Side-chain replacements in a minibinder against a DUF2218 protein

A loop valine sits at the centre of this site on a DUF2218 domain-containing protein from Actinomycetes. It offers both a nonpolar side chain and backbone groups able to form hydrogen bonds.

Target sequence: MTTLSMHLPVTVDPDEFEEEVVTAVADRLRDEHGFERSPGSTGSDETEHRYQLTPDGAIVVVRRQDRLTVRLRELDVDARDLFTGVSSELEQRHDGLAVEID

Starting design, a helical minibinder of 91 residues: NSEGEPGETPEERRERERRERRFRIAFEAYRRYKRLMRADGGYPASPKRVVNDLARAAYDELVREGVPEEEIAERAGRRLFRILRARARAA

In silico complex, binder last:
């Protein structure tokens, strides 16, 4: 149960950042494992957003305050390795972003 | 509200809501600062880490001064602009 956790600086728009993160994760899942993001994926509620994948699995984002966490559900992939790559990309693009992988 | 975490006390909820409000207002202060920067001719931007720290500090100072919440983003944005413009010109 690996979690990517990020603390946003006040210079980052949370809505734009969430889409950026999901895109980065989805791109790696597509390129490395063959999973595709389903068109029209929607969040489950106001703080937890579920992005469905094809043929299976989901990216689940929880956003509270200045914090965003990401988990992979129903996928048999090395989440830590994937999140390490994603966090490196995001840190390069966003000065002041704090990232933890649990 | 009904979206509180399981087991969260009323005090913990108030603190969480305070942190969320602080972030939102400081983000708006940052946006206002950027607009002032552009209007002033677009001098070199400060490192975003520095802007982040100053925006959070400006929020805290204005709260201590008793500034109404709805005025904080605007005042903090102007404060950021004045400080960072002065630093840029001194460099």
């Amino acid at each position: 149960m690996t979690t990517l956790s990020m603390h946003l600086p006040v210079t980052v728009d949370p809505d734009e950042f969430e889409e950026e993160v999901v895109t980065a994760v989805a791109d790696r899942l597509r390129d490395e494992h063959g999973f595709e993001r389903s068109p029209g994926s929607t969040g489950s509620d106001e703080t937890e957003h579920r992005y469905q994948l094809t043929p299976d699995g989901a990216i689940v984002v929880v956003r509270r305050q200045d914090r965003l966490t990401v988990r992979l559900r129903e996928l048999d992939v090395d989440a830590r390795d994937l999140f390490t790559g994603v966090s490196s990309e995001l840190e390069q693009r966003h000065d002041g972003l704090a990232v933890e992988i649990d | 509200n009904s979206e509180g975490e399981p087991g969260e006390t009323p005090e913990e909820r108030r603190e969480r809501e305070r942190r969320e409000r602080r972030f939102r207002i400081a983000f708006e202060a940052y946006r206002r600062y950027k607009r002032l920067m552009r209007a002033d001719g677009g001098y070199p931007a400060s490192p975003k880490r520095v802007v982040n720290d100053l925006a959070r500090a400006a929020y805290d100072e204005l709260v201590r001064e008793g500034v109404p919440e709805e005025e904080i983003a605007e005042r903090a944005g102007r404060r950021l602009f004045r400080i960072l413009r002065a630093r840029a010109r001194a460099a």

Binder helices 1 and 2 meet this valine, Val10, and its neighbours from Leu8 to Pro14. They also reach target loops at Gln65, Asp66 and Asp95. All structures and binding effects here are computed, not measured, and may be mistaken. Each mutant is made from the best binder so far, the incumbent, and compared with it.

1. F23W and F27H alter helix 1, where Phe23 rests against target Leu8, Pro9, Val10, Pro14 and Asp66, and Phe27 against Val12 and Asp13. According to the prediction, this mutant binds better than the start, and it becomes the incumbent. Trp23 trades target Pro9 for Gln65 and hydrogen-bonds to the Leu8 backbone, while His27 exchanges the old packing for a bond to the Val10 backbone. Binder Arg24 and Tyr30 also gain contact with Gln65 and Val10, respectively. Rings that can hydrogen-bond probably suit this exposed backbone, though neither replacement can be credited alone.

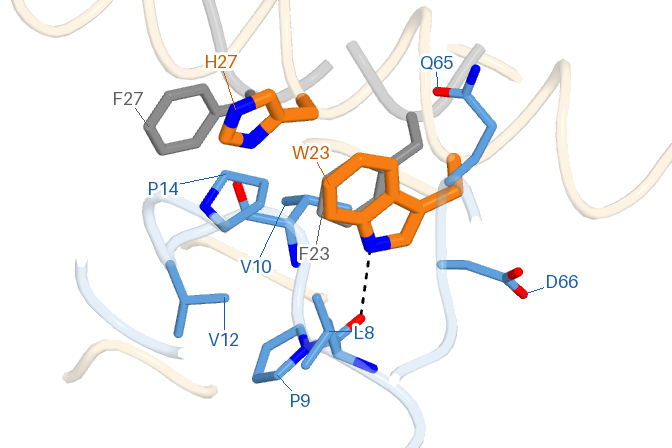
F23W and F27H beside target Leu8, Val10 and Val12, with old side chains gray, new ones orange and target residues blue. These views use one predicted model apiece and draw its polar contacts as dashes; only those that persist from model to model count as bonds in the text.

2. E20W and H27R replace Glu20, which touches target Gln65 near the like-charged Asp66, and His27, which bonds to the Val10 backbone. After these replacements, the binder is expected to lose affinity. Trp20 contacts Gln65 and Asp66, and Arg27 bonds to the Val10 and Val12 backbones. However, binder Trp23 and Arg24 lose Gln65, and Ala26 loses Val10, suggesting that the larger side chains displace their neighbours.

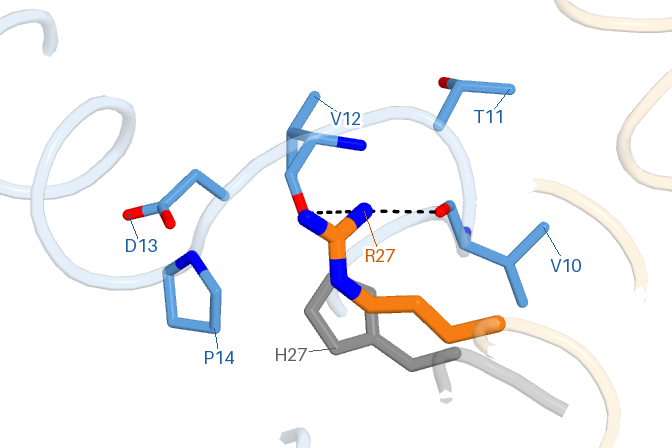
H27R beside the target stretch from Val10 to Pro14.

3. Y30L and R56K change Tyr30, lying against target Val10 and Thr11, and Arg56 of helix 2, bonded to the Leu8 backbone. With this pair, predicted binding weakens sharply. No reliable complex emerges to inspect. Leucine may be a poor substitute for the ring and hydroxyl of tyrosine, but the two effects cannot be separated.

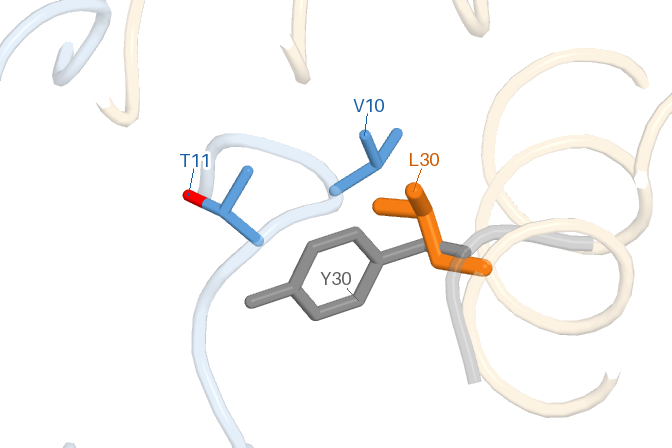
Y30L next to target Val10 and Thr11.

4. Here N52S is examined, at a helix 2 asparagine that touches target Pro9 and Val10 and bonds to the Val10 backbone. Modelled binding is diminished. Serine keeps the bond but loses the packing, while binder Tyr30 loses Val10 and Arg56 its bond to Leu8. The hydrogen bond alone seems insufficient here.

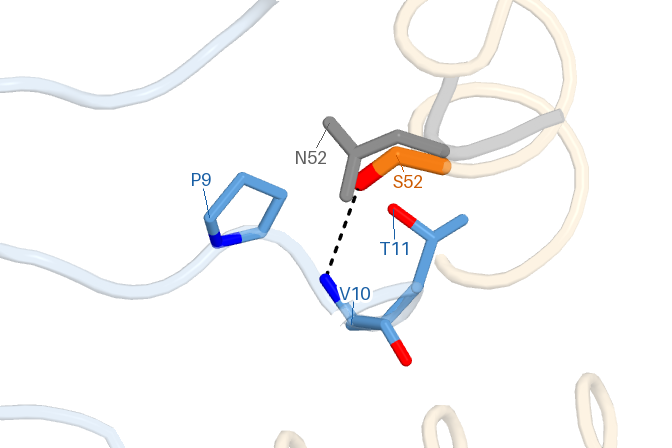
N52S with target Pro9, Val10 and Thr11.

5. N1Q changes a terminal residue with no lasting target contact, and W23Q removes the ring that bonds to target Leu8 and spans Val10, Pro14, Gln65 and Asp66. Incorporating both is predicted to reduce affinity greatly. The binder's placement becomes uncertain. Loss of the broad indole surface is the likelier cause, although it is not isolated.

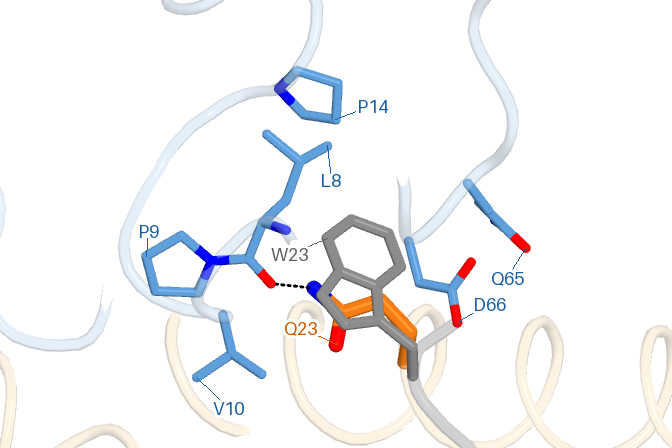
W23Q among target Leu8, Val10, Pro14, Gln65 and Asp66.

6. Y30E and V51A replace two residues that meet target Thr11, with Tyr30 also touching Val10. The prediction has this mutant binding far worse than the incumbent. Its contacts cannot be trusted, but exchanging a ring for a charge while shortening valine plausibly leaves Thr11 poorly covered.

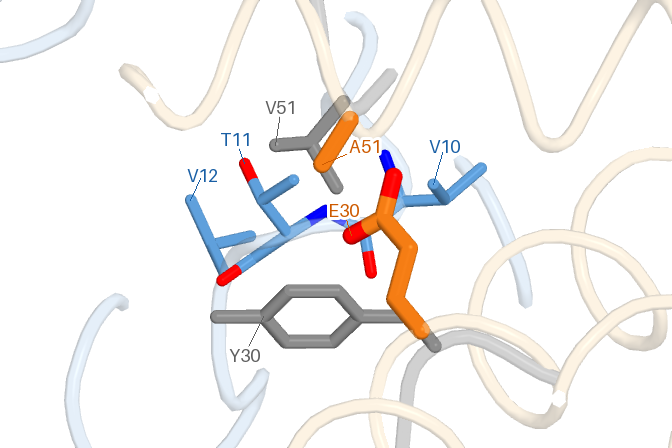
Y30E and V51A laid onto the incumbent's pose, near target Val10, Thr11 and Val12.

7. K48I replaces a binder loop lysine that leans on target Thr11. After K48I, the binder shows a large computed loss in affinity. No dependable arrangement is found. One possibility is that a rigid, branched, nonpolar side chain fits badly in the loop leading into helix 2.

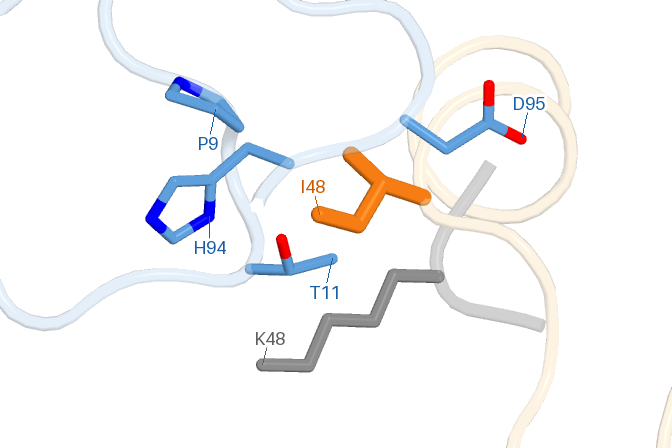
K48I near target Pro9, Thr11, His94 and Asp95.

8. N52E alters the asparagine that holds target Pro9 and Val10, and R79I a helix 3 residue without a regular target partner. With both, modelled binding falls steeply. The complex is left undefined. Glutamate is longer than asparagine and its charged side chain cannot donate a hydrogen bond, which may explain this, though R79I could contribute.

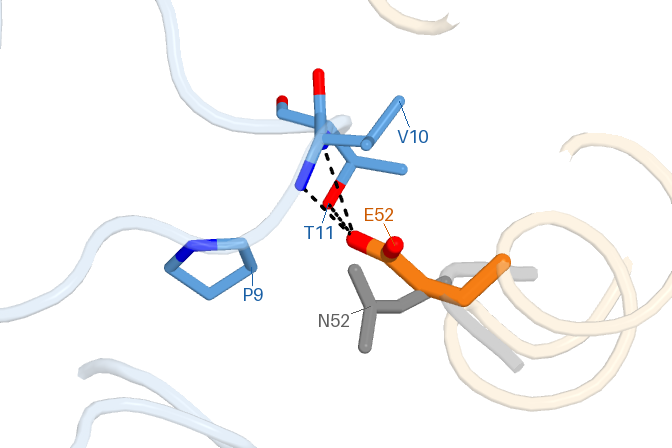
N52E facing target Pro9, Val10 and Thr11.

9. Here E20N and Y30L are examined, changing the glutamate beside target Gln65 and the tyrosine over Val10 and Thr11. Predicted binding is greatly diminished, and the binder cannot be placed with confidence. Y30L also appears in mutant 3, which casts suspicion on it without clearing E20N.

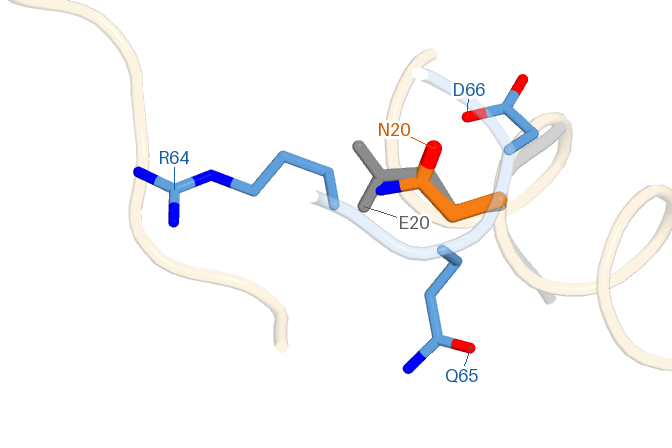
E20N laid onto the incumbent's pose, by target Arg64, Gln65 and Asp66.

10. R49E reverses the charge of a helix 2 arginine that meets target Asp95 through packing, a salt bridge and a backbone hydrogen bond. Incorporating it is expected to reduce affinity. Glu49 still touches Asp95 but loses both polar interactions, and the neighbouring carboxylates probably repel.

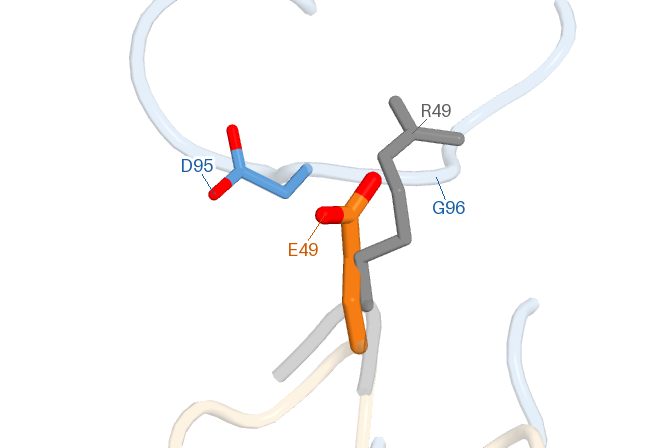
R49E beside target Asp95 and Gly96.

11. E20A trims the glutamate that touches target Gln65 and lies near Asp66. According to the prediction, this mutant binds far worse than the incumbent. It yields no credible bound geometry. Removing a like charge might seem helpful, so the earlier contacts do not readily explain so large a loss.

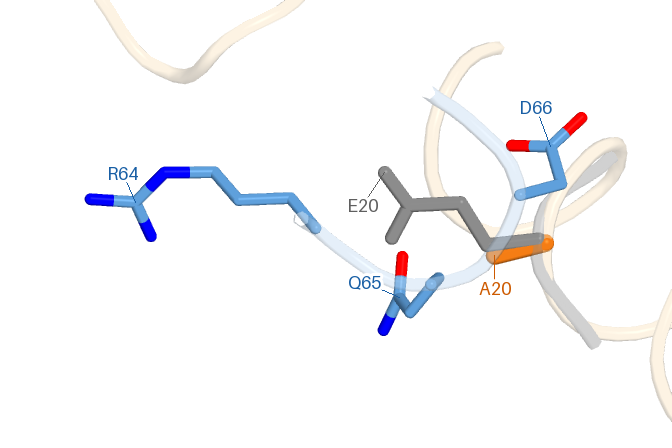
E20A near target Arg64, Gln65 and Asp66.

12. E20I gives the same position, beside target Gln65, a larger nonpolar side chain. After E20I, the binder is predicted to lose much of its affinity, and its position is again unresolved. Nonpolar bulk apparently cannot stand in for glutamate, whose polarity or role within the binder may matter.

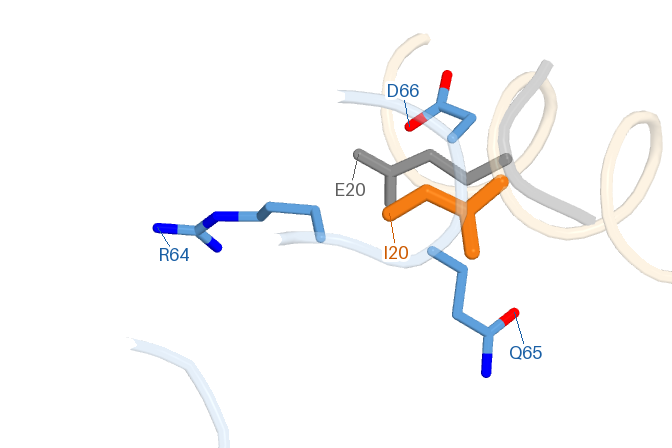
E20I with target Arg64, Gln65 and Asp66.

13. W23E and Y30Q replace the ring between target Leu8 and Asp66 and the ring over Val10 and Thr11. With these, computed binding weakens severely. New contacts cannot be assigned. Lost aromatic surface and an added acid near Asp66 are both plausible causes.

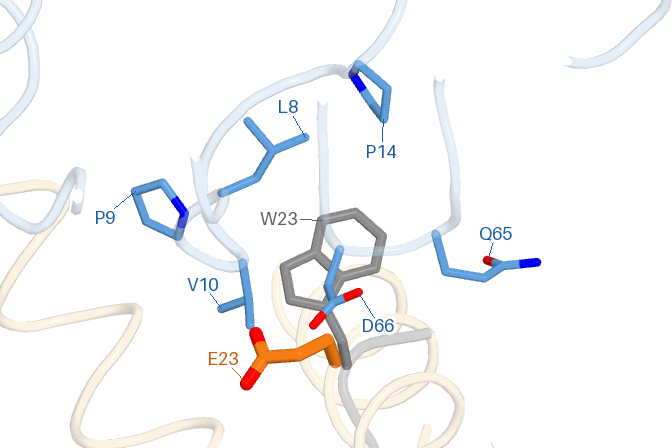
W23E laid onto the incumbent's pose, among target Leu8, Val10, Pro14 and Asp66.

14. Here E3P is examined, in the binder's N-terminal loop, where Glu3 only grazes target Arg64. Predicted binding is enhanced, and this mutant becomes the incumbent. Pro3 sits against target Thr47 and makes a backbone hydrogen bond to Arg64. Proline restricts backbone motion, so it may steady the loop in a useful shape.

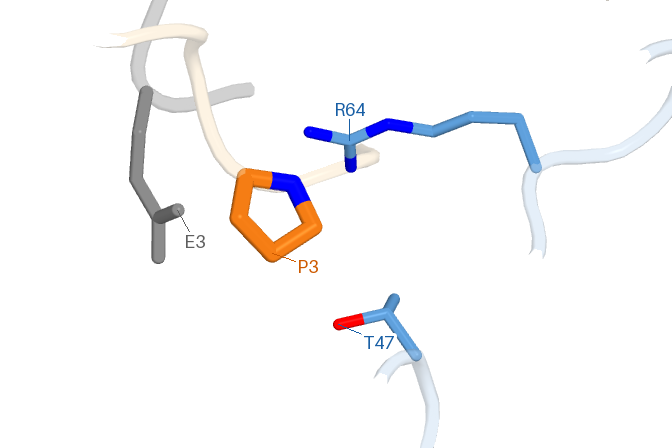
E3P beside target Thr47 and Arg64.

15. E5L replaces a glutamate in the same loop that forms salt bridges with target Arg64 and Arg67. Incorporating it is predicted to cut affinity sharply. Leu5 finds no lasting partner, and a new contact between binder Glu20 and Arg64 does not compensate. The negative charge likely tethers the loop to this basic patch.

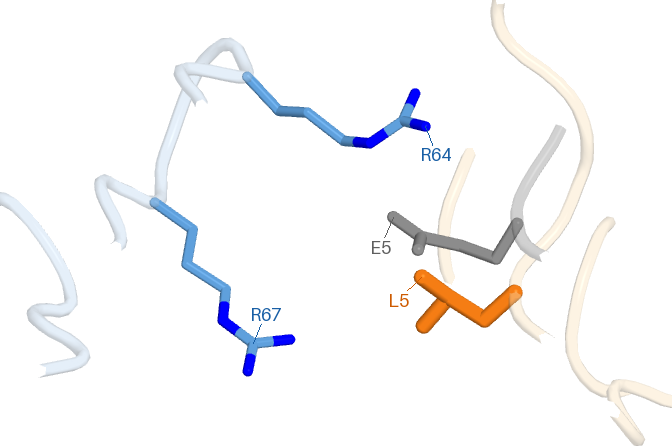
E5L with target Arg64 and Arg67.

16. Y30N changes only the tyrosine lying on target Val10 and Thr11. By the prediction, this mutant binds far worse than the incumbent, with no well-defined docking. This isolates position 30 and suggests, in line with the paired leucine, glutamate and glutamine replacements, that the large ring matters.

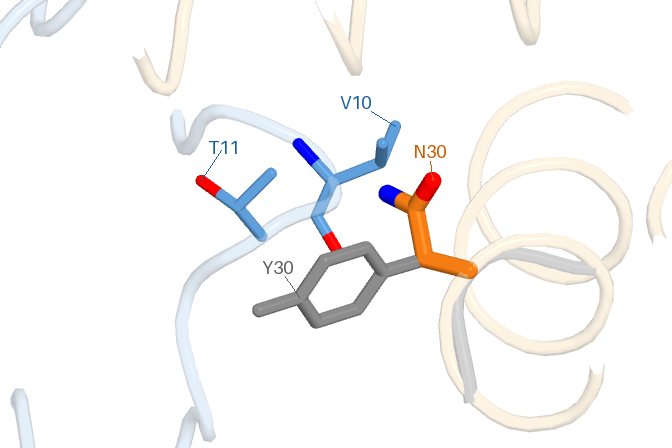
Y30N laid onto the incumbent's pose, at target Val10 and Thr11.

17. K48S shortens the loop lysine that contacts target Thr11. After K48S, the binder is expected to gain affinity, and it becomes the incumbent. Ser48 merely brushes Thr11 and Asp95, while binder Glu5, Arg19 and Asn52 lose their respective salt bridge to Arg64, contact with Asp66 and packing against Val10. These contacts do not explain the gain; perhaps a small polar residue suits the loop better than lysine or isoleucine.

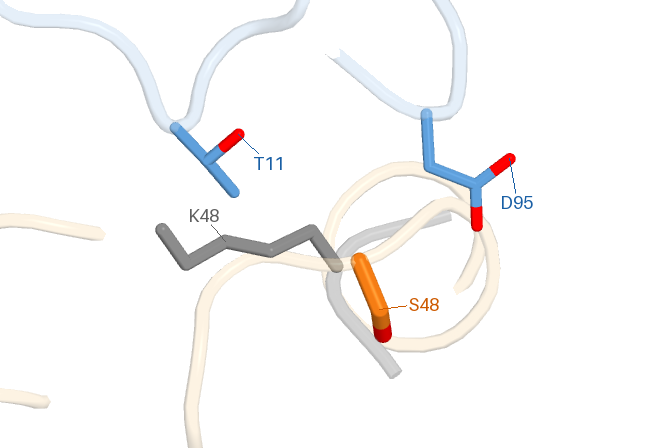
K48S near target Thr11 and Asp95.

18. R24V and R56L replace Arg24, which touches target Gln65, and Arg56, which bonds to the Leu8 backbone and touches Val10. With this pair, predicted binding improves, and both are kept. Val24 and Leu56 retain the packing, although the hydrogen bond goes. Binder Glu5 regains Arg64, and Trp23 reaches Pro9. Compact nonpolar side chains may let the helices settle better, but neither replacement is tested alone.

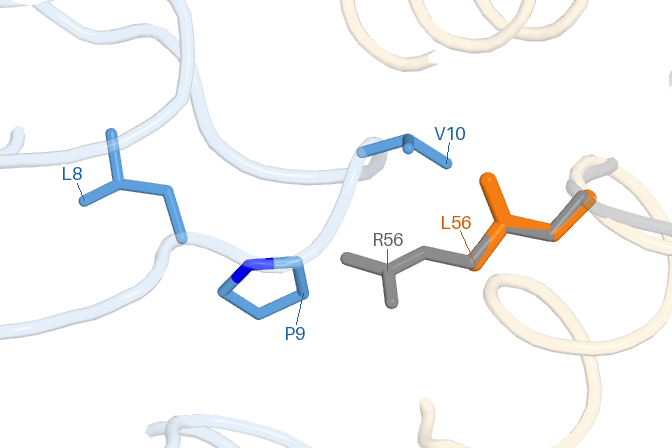
R56L beside target Leu8, Pro9 and Val10.

The best design is mutant 18, which carries E3P, F23W, R24V, F27H, K48S and R56L. It is predicted to bind far better than the start, through a confidently modelled interface.

Final sequence: NSPGEPGETPEERRERERRERRWVIAHEAYRRYKRLMRADGGYPASPSRVVNDLALAAYDELVREGVPEEEIAERAGRRLFRILRARARAA

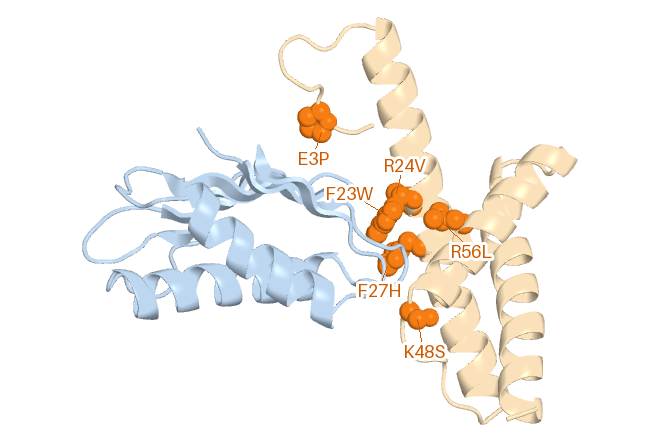
The final complex, with the target pale blue, the binder pale orange and side chains that differ from the start as orange spheres.

The predictions favor a binder that covers the target's Val10 loop while hydrogen-bonding to its backbone. Binder Trp23 and Asn52 do both, His27 adds a backbone bond, and Tyr30 lays a ring against target Thr11. At the edges they favor complementary charges: binder Glu5 for target Arg64 and Arg67, and binder Arg49 near target Asp95. They also prefer proline at binder position 3, serine at 48, valine and leucine together at 24 and 56, and glutamate at 20 despite its acidic neighbour. They argue against removing the rings at 23 and 30, shortening Asn52, stripping the charge at 5 or 20, reversing it at 49, or placing isoleucine at 48.